Mutating a nanobody against a cupin domain protein

The target is a cupin domain-containing protein from Balneolaceae: MTVKEIKKQLESSKNPVAKAFHIGDHFKVLLFGFKKGMKLEDHKAHHPTKLLVIEGDVIYHQNKKDIRLKQHDEVDIPAEVAHSVGALEDSMILLTQG

The starting nanobody, numbered sequentially along its chain: EVKLVESGGGLVQPGGSLRLSCAASGGDFEVYDMGWYRQTPGKQRDLVADINFFDEKKYGDSVKGRFTISRDNTKNTVYLQMNSLKPEDTAVYYCARRRPFGKEREDDPDDYWGQGTQVTVSS

Computed backbone of the complex, before any changes:
Amino acid sequence: MTVKEIKKQLESSKNPVAKAFHIGDHFKVLLFGFKKGMKLEDHKAHHPTKLLVIEGDVIYHQNKKDIRLKQHDEVDIPAEVAHSVGALEDSMILLTQG
Amino acid sequence: EVKLVESGGGLVQPGGSLRLSCAASGGDFEVYDMGWYRQTPGKQRDLVADINFFDEKKYGDSVKGRFTISRDNTKNTVYLQMNSLKPEDTAVYYCARRRPFGKEREDDPDDYWGQGTQVTVSS
Repeated sequence: MTVKEIKKQLESSKNPVAKAFHIGDHFKVLLFGFKKGMKLEDHKAHHPTKLLVIEGDVIYHQNKKDIRLKQHDEVDIPAEVAHSVGALEDSMILLTQG
Repeated sequence: EVKLVESGGGLVQPGGSLRLSCAASGGDFEVYDMGWYRQTPGKQRDLVADINFFDEKKYGDSVKGRFTISRDNTKNTVYLQMNSLKPEDTAVYYCARRRPFGKEREDDPDDYWGQGTQVTVSS
């Protein structure tokens, strides 16, 4: 139970917790869990990525823009663009690349 | 307990090839940023190659086109294939397990490093 495992590990982690959700021949899906205040720091993806908020409330930062994403909101992350994610509440996001 | 064990270093002639391996212990190997770094005396560790969960690969400028990083999640092992070796590649090579999508140049308490393996390229 990937989501339950992430939530359990977050009880003792200082950083966001990641688990592989599904790996197919032509795509991969990663789950990230956050406690309120945790951040996924500036990072560039080399391939287009889609982010979905499964639960919680996050700030997605790209260039000089901040976009608030609530449960079930999504954003397309362009390749080679730096971005970061900060949790406003305990949150769970799904990242896909294919 | 996370442990990283490098192997495959040694002495090789210029133009030769070498393959480094790093066996990792610990769960969830596939989600971490796995990488190879190298250090010469008196200098900071430099990125050689890095591979993330999505198999996105990153290389230092001086090794691009000559070195290839890969990993086998079933064996919890990351590899560095080094071709067309030059004397300037002489260094201690370290395997690292770093937090997913973390900053490359910042140390993190969750980072793990191997003890290093010497690669010497000499005539």

All structures and binding effects here are model predictions, and experiments might show otherwise.

1. The first candidate makes Glu30Val in the binder's CDR1 and Phe54Leu and Glu56Ser in CDR2. On the target, Glu30 touches Ala20, Phe54 touches Lys28, Leu30 and Gln97, and Glu56 hydrogen-bonds to His46 and Gln97. Is this a gain or a loss for binding? Result: a predicted gain, and it becomes the template for further mutations. The pose shifts: Val30 meets target Ile23, Leu54 pairs backbones with target His46, and Ser56 hydrogen-bonds to target Glu80. The new seating may explain the gain, though no single mutation can be credited.

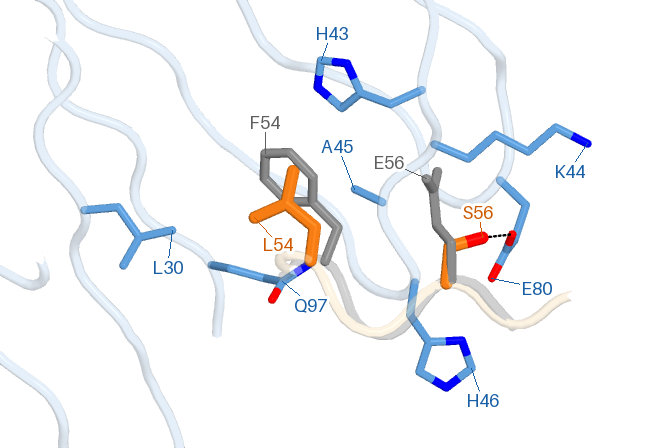
Phe54Leu and Glu56Ser, with the old binder laid onto the new pose, show old side chains in gray, new in orange, and target residues including His46, Glu80 and Gln97 in blue. Here and below, any dashes link polar atoms that lie close in one sampled model; the description keeps to bonds found in a majority of the models.

2. Binder Val31 rests against target strand residues Ala18 and Lys19. What is the verdict on Val31Trp? Result: strongly detrimental in the prediction. No reliable pose emerges, perhaps because the indole is too bulky to fit against the strand.

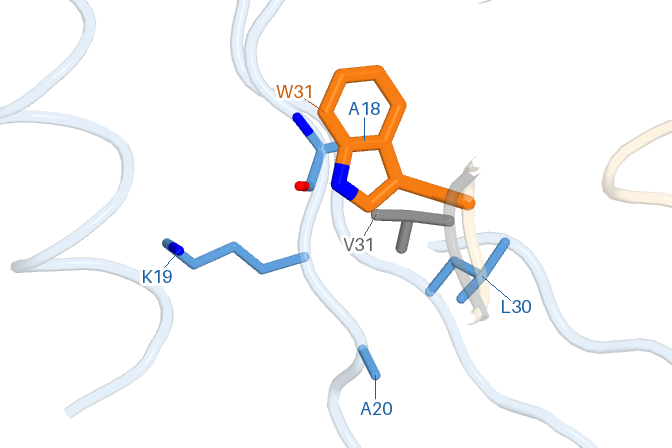
Val31Trp is shown with target Ala18, Lys19 and Ala20.

3. Binder Asp28 grazes target Lys19, Leu54 lies against target Ala45 and Gln97, and Ser56 bonds to target Glu80. Would Asp28Glu, Leu54Arg and Ser56Gly leave binding unaffected? Result: no, predicted binding drops. Glu28 and Arg54 add hydrogen bonds to target Ala20 and His83, but these may not repay confining a charged arginine and losing serine's contacts.

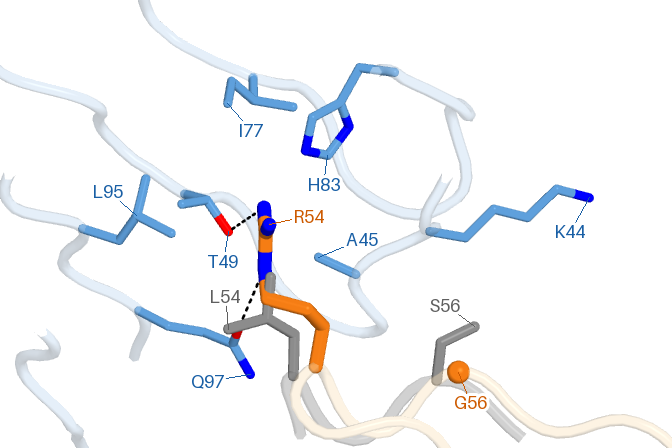
Leu54Arg and Ser56Gly are shown with target Lys44, Ala45 and His83.

4. Binder Leu54 also bonds through its backbone to target His46 and Gln97. Does Leu54Ile make a better binder? Result: no, it is predicted to be far worse. The model cannot place it with confidence. Isoleucine branches next to the backbone, which plausibly disturbs those bonds.

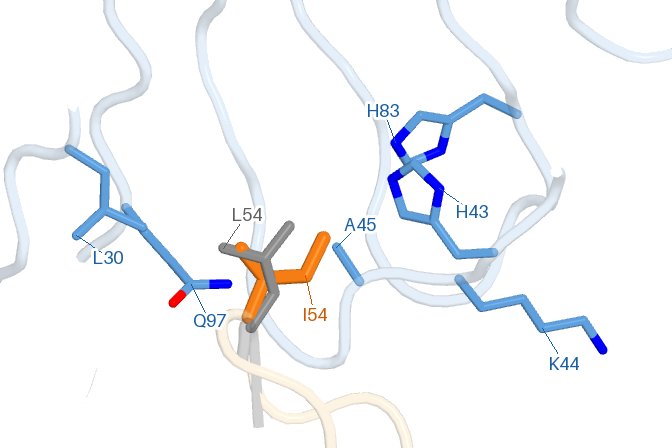
Leu54Ile is shown with target Ala45 and Gln97.

5. Binder Val30 touches target Ile23, while the Leu54 and Gly102 backbones bond to target His46 and Glu41. Should Val30Gln, Leu54Thr and Gly102Gln go into affinity maturation? Result: no, they severely undermine predicted binding. The pose is uncertain. Threonine branches like isoleucine, making it a suspect, although the other mutations may contribute.

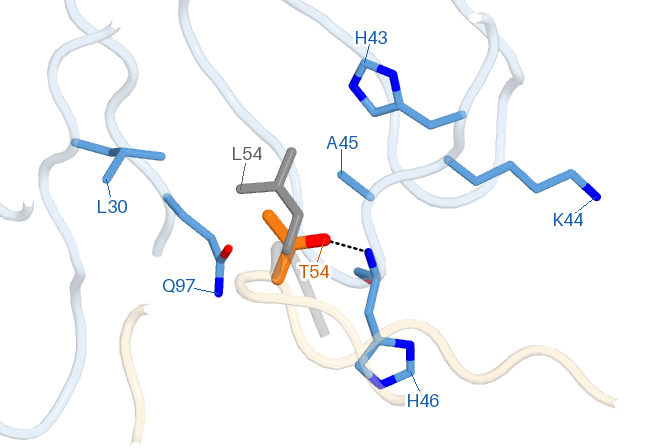
Leu54Thr is shown with target Ala45, His46 and Gln97.

6. Binder Ser56 touches target Lys44 and Ala45 and bonds to Glu80. Is Ser56Ala a gain or a loss? Result: seemingly neither, a wash in the model, so serine stays. Alanine keeps only the Lys44 contact, suggesting the hydrogen bond is worth little.

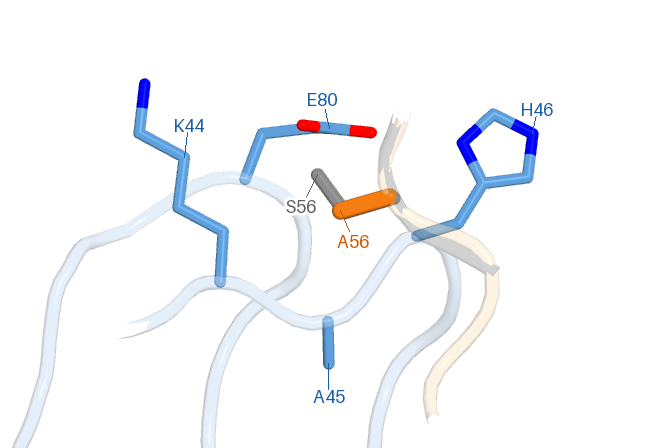
Ser56Ala is shown with target Lys44 and Glu80.

7. In CDR3, Phe101 touches target Phe32 and Leu40, Gly102 bonds to target Glu41, and Asp108 has no stable partner. What is the verdict on Phe101Leu, Gly102Asn and Asp108Asn? Result: computed as neutral, and the template stands. Leu101 contacts target Leu40, Glu41 and His43, Asn102 loses the bond, and Asn108 grazes target Asn15. Gains and losses may cancel.

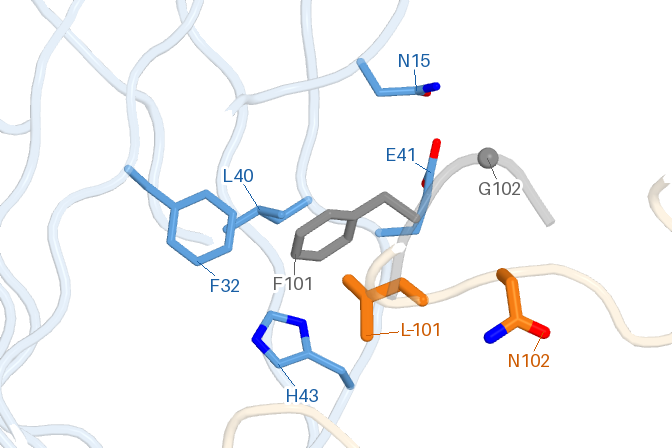
Phe101Leu and Gly102Asn are shown with target Phe32, Leu40 and Glu41.

8. Phe101Ser removes the binder ring that lies against target Phe32 and Leu40. Would binding be unaffected? Result: no, predicted binding rises, and this becomes the template. Ser101 hydrogen-bonds to target His43 and the Glu41 backbone, while binder Pro100 settles onto Phe32. A small residue probably suits this polar target loop better.

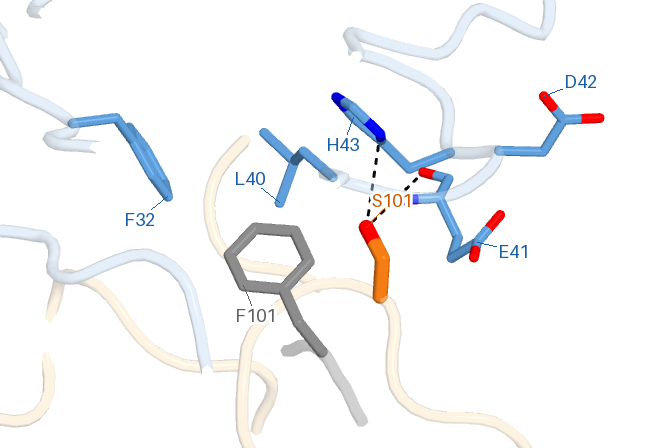
Phe101Ser is shown with target Phe32, Glu41 and His43.

9. Binder Ser56 bonds to target Glu80, Pro100 touches target Phe32, and Ser101 bonds to target Glu41 and His43. Do Ser56Ala, Pro100Phe and Ser101Phe make a better binder? Result: no, the model expects a worse one. Phe100 finds no lasting contact, and binder Asp108 and Asp110 lose their bonds to target Asn15. Undoing the previous gain likely contributes.

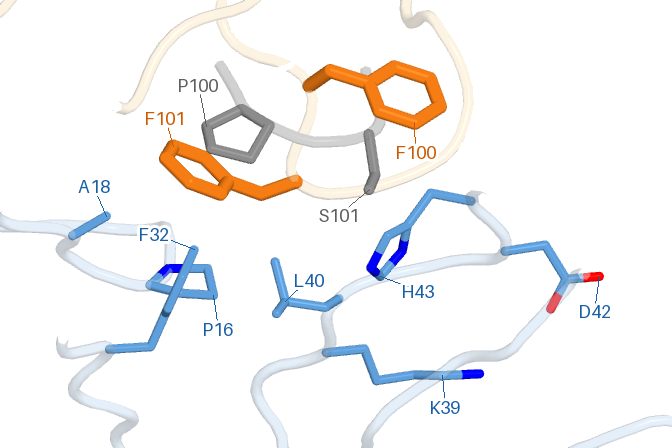
Ser101Phe and Pro100Phe are shown with target Pro16, Phe32 and Leu40.

10. Binder Val30 now only brushes target Ala20, Ile23 and Lys28. Should Val30Glu go into affinity maturation? Result: it is optional, as predicted binding is about the same, and valine stays. Glu30 leans on Ile23, so this position appears to accept either side chain.

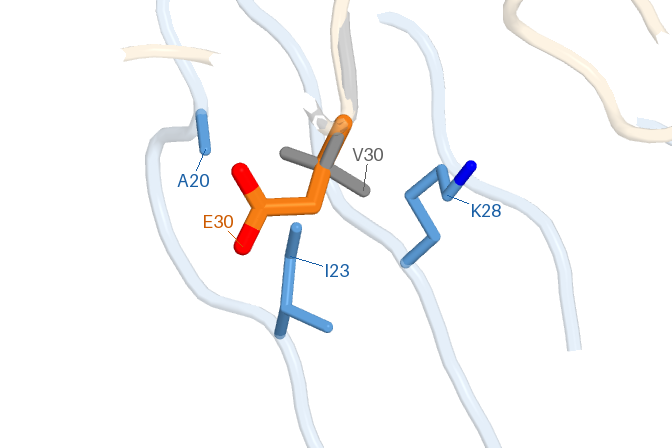
Val30Glu is shown with target Ala20, Ile23 and Lys28.

11. Binder Val30 brushes target Ile23, while Arg99 and Pro100 touch target Asn15 and Phe32. Are Val30Glu, Arg99Gly and Pro100Phe a gain or a loss? Result: a predicted loss. Phe100 covers target Pro16, Ala18, Phe32 and Leu40, but Gly99 leaves Asn15 and binder Ser101 loses its hydrogen bonds. The added packing apparently fails to compensate.

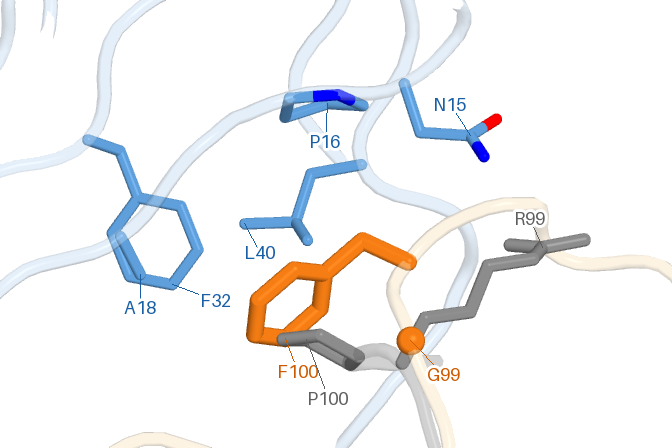
Pro100Phe and Arg99Gly are shown with target Asn15, Pro16 and Phe32.

12. Binder Phe53 touches target Phe32, Leu40 and His43, Ser101 bonds to target Glu41 and His43, and Gly102 now has no regular partner. What is the verdict on Phe53Tyr, Ser101Gly and Gly102Arg? Result: beneficial in the model, giving a new template. Tyr53 hydrogen-bonds to His43, Gly101 pairs backbones with Glu41, and Arg102 hardly reaches the target. Tyrosine may take over serine's role at His43 while keeping aromatic packing, though its effect is not isolated.

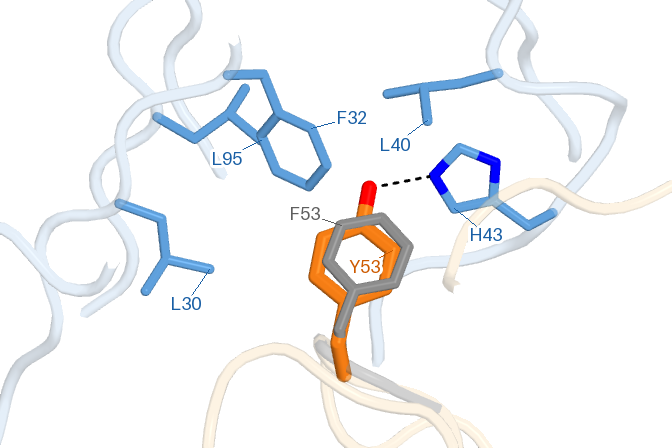
Phe53Tyr is shown with target Leu30, Phe32 and His43.

13. Binder Val31 touches target Ala18 and Lys19, Tyr53 target Leu30, Phe32 and His43, and Leu54 target Ala45 and Gln97. Would Val31Trp, Tyr53Gln and Leu54Tyr leave binding unaffected? Result: no, predicted binding drops sharply. There is no trustworthy pose. Val31Trp had that effect alone, so the other mutations cannot be judged.

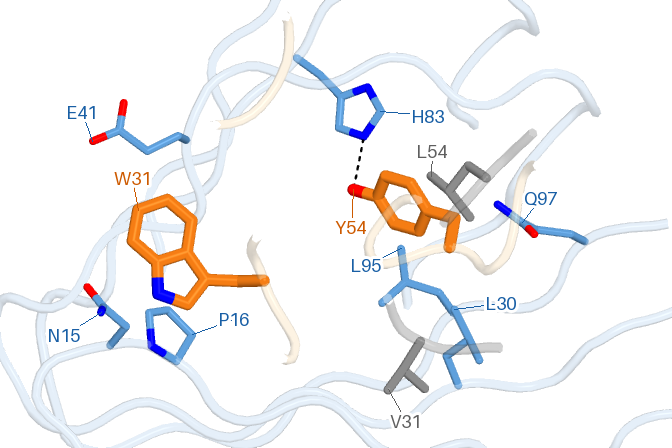
Leu54Tyr and Val31Trp are shown with target Pro16, Leu30 and Gln97.

14. Binder Asn52 bonds to the target's Lys44 backbone, while Gly101 and Lys103 engage target Glu41. Do Asn52Trp, Gly101Asn and Lys103Trp make a better binder? Result: no, a much worse one by prediction. The tryptophans lie along target Asp42, His43 and Lys44, but binder positions 52, 53, 108 and 110 lose hydrogen bonds. The added bulk probably displaces these polar contacts.

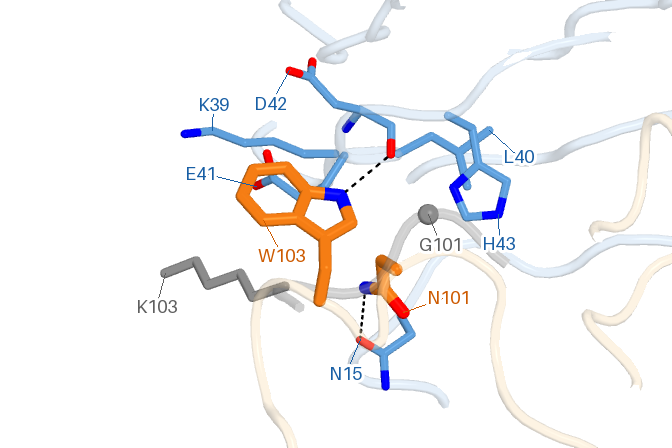
Gly101Asn and Lys103Trp are shown with target Asn15, Glu41 and Asp42.

15. Binder Tyr53 bonds to target His43, Arg99 bonds to target Asn15, and Pro100 touches target Phe32. Should Tyr53Phe, Arg99Leu and Pro100Phe go into affinity maturation? Result: no, they undermine predicted binding. Phe100 spreads across target Pro16, Val17, Ala18, Phe32 and Leu40, but those hydrogen bonds disappear. Again, hydrophobic contact seems a poor substitute.

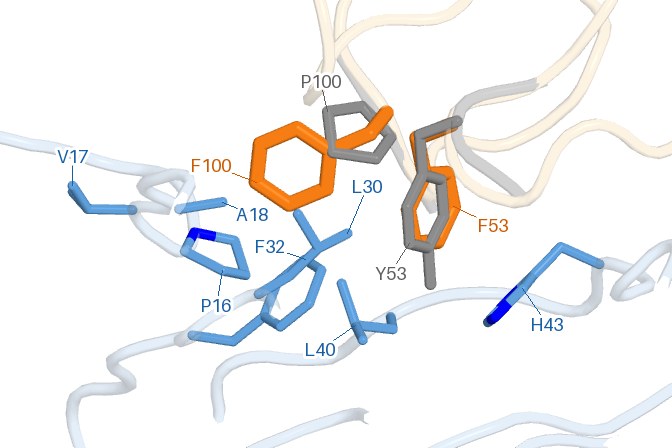
Tyr53Phe and Pro100Phe are shown with target Pro16, Phe32 and His43.

16. Binder Ser56, Gly101 and Asp110 hydrogen-bond to target Glu80, Glu41 and Asn15, respectively. Are Ser56Thr, Gly101Met and Asp110Thr a gain or a loss? Result: a large predicted loss. Without a dependable pose, contacts cannot explain it.

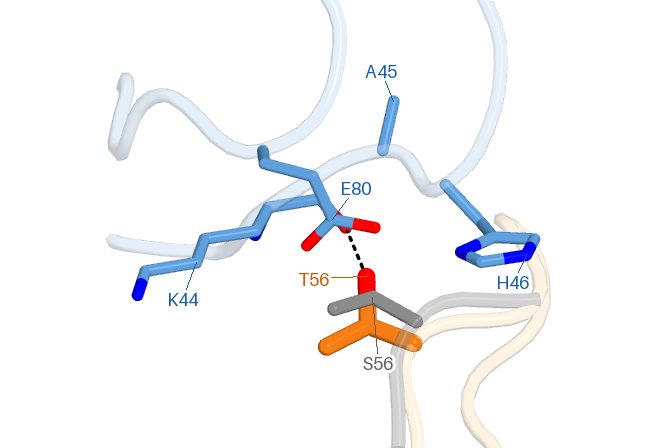
Ser56Thr is shown with target Lys44, Ala45 and Glu80.

17. Binder Asp55 forms a salt bridge with target Lys28, while Gly101 and Lys103 contact target Glu41. What is the verdict on Asp55Trp, Gly101Ile and Lys103Asn? Result: highly detrimental in the model. Trp55 lies against target Lys28, His46 and His47, and Ile101 against target Leu40, Glu41 and His43. Losing the salt bridge, the Glu41 backbone pairing and bonds to target Asn15 probably outweighs this packing.

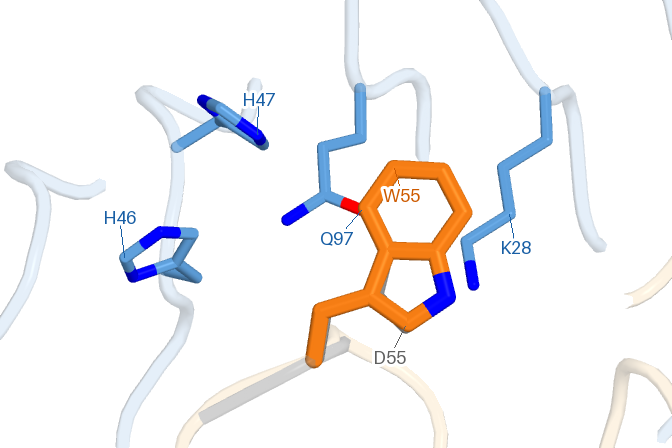
Asp55Trp is shown with target Lys28, His46 and His47.

18. Binder Asp28 grazes target Lys19, while Tyr53 and Gly101 bond to target His43 and Glu41. Would Asp28Arg, Tyr53Phe and Gly101Gln leave binding unaffected? Result: no, predicted binding falls steeply. Those bonds vanish, and binder Pro100 leaves target Phe32. Gln101, now against target Leu40, Glu41 and His43, may push CDR3 out of place.

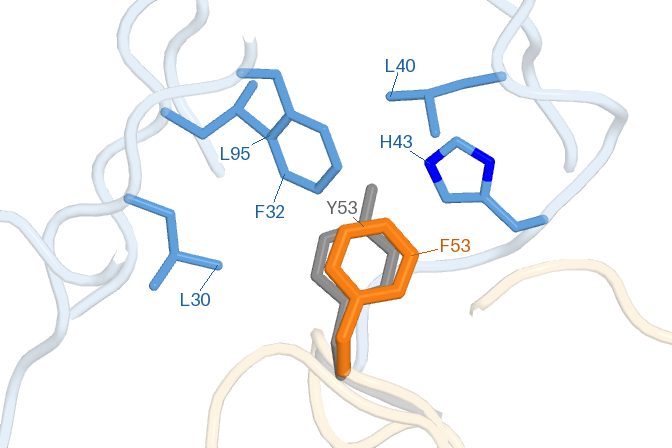
Tyr53Phe is shown with target Leu30, Phe32 and His43.

The best design is candidate 12, predicted to bind far better than the start. It carries Glu30Val, Phe53Tyr, Phe54Leu, Glu56Ser, Phe101Gly and Gly102Arg: EVKLVESGGGLVQPGGSLRLSCAASGGDFVVYDMGWYRQTPGKQRDLVADINYLDSKKYGDSVKGRFTISRDNTKNTVYLQMNSLKPEDTAVYYCARRRPGRKEREDDPDDYWGQGTQVTVSS

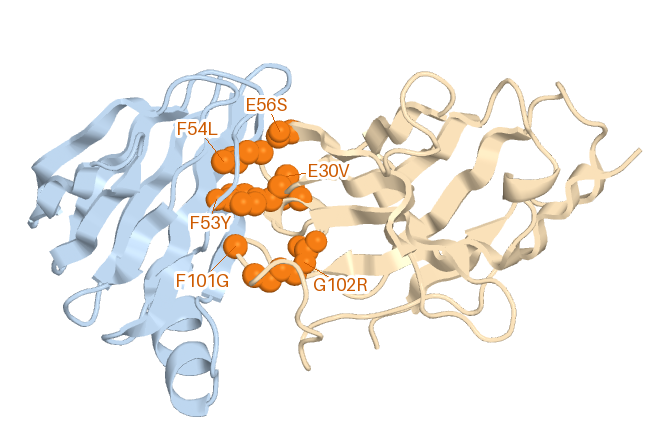
The final complex shows the target in pale blue, the binder in pale orange, and side chains that differ from the start as orange spheres.

The predictions favor a binder anchored by CDR2. Tyr53 supplies a ring for target Leu30 and Phe32 and a hydroxyl for His43, Leu54 pairs backbones with target His46, and Asp55 offers a negative charge to target Lys28, with Asn52 bonding to target Lys44. In CDR3, they favor proline at 100 against target Phe32, glycine or serine at 101 beside target Glu41, and polar residues at 99, 108 and 110 around target Asn15. Several of these preferences rest only on combined mutations. Position 30 accepts valine or glutamate, and 56 serine or alanine. The predictions argue against tryptophan in place of the compact Val31, branching next to the backbone at 54, and trading the binder's polar contacts for bulky hydrophobic packing.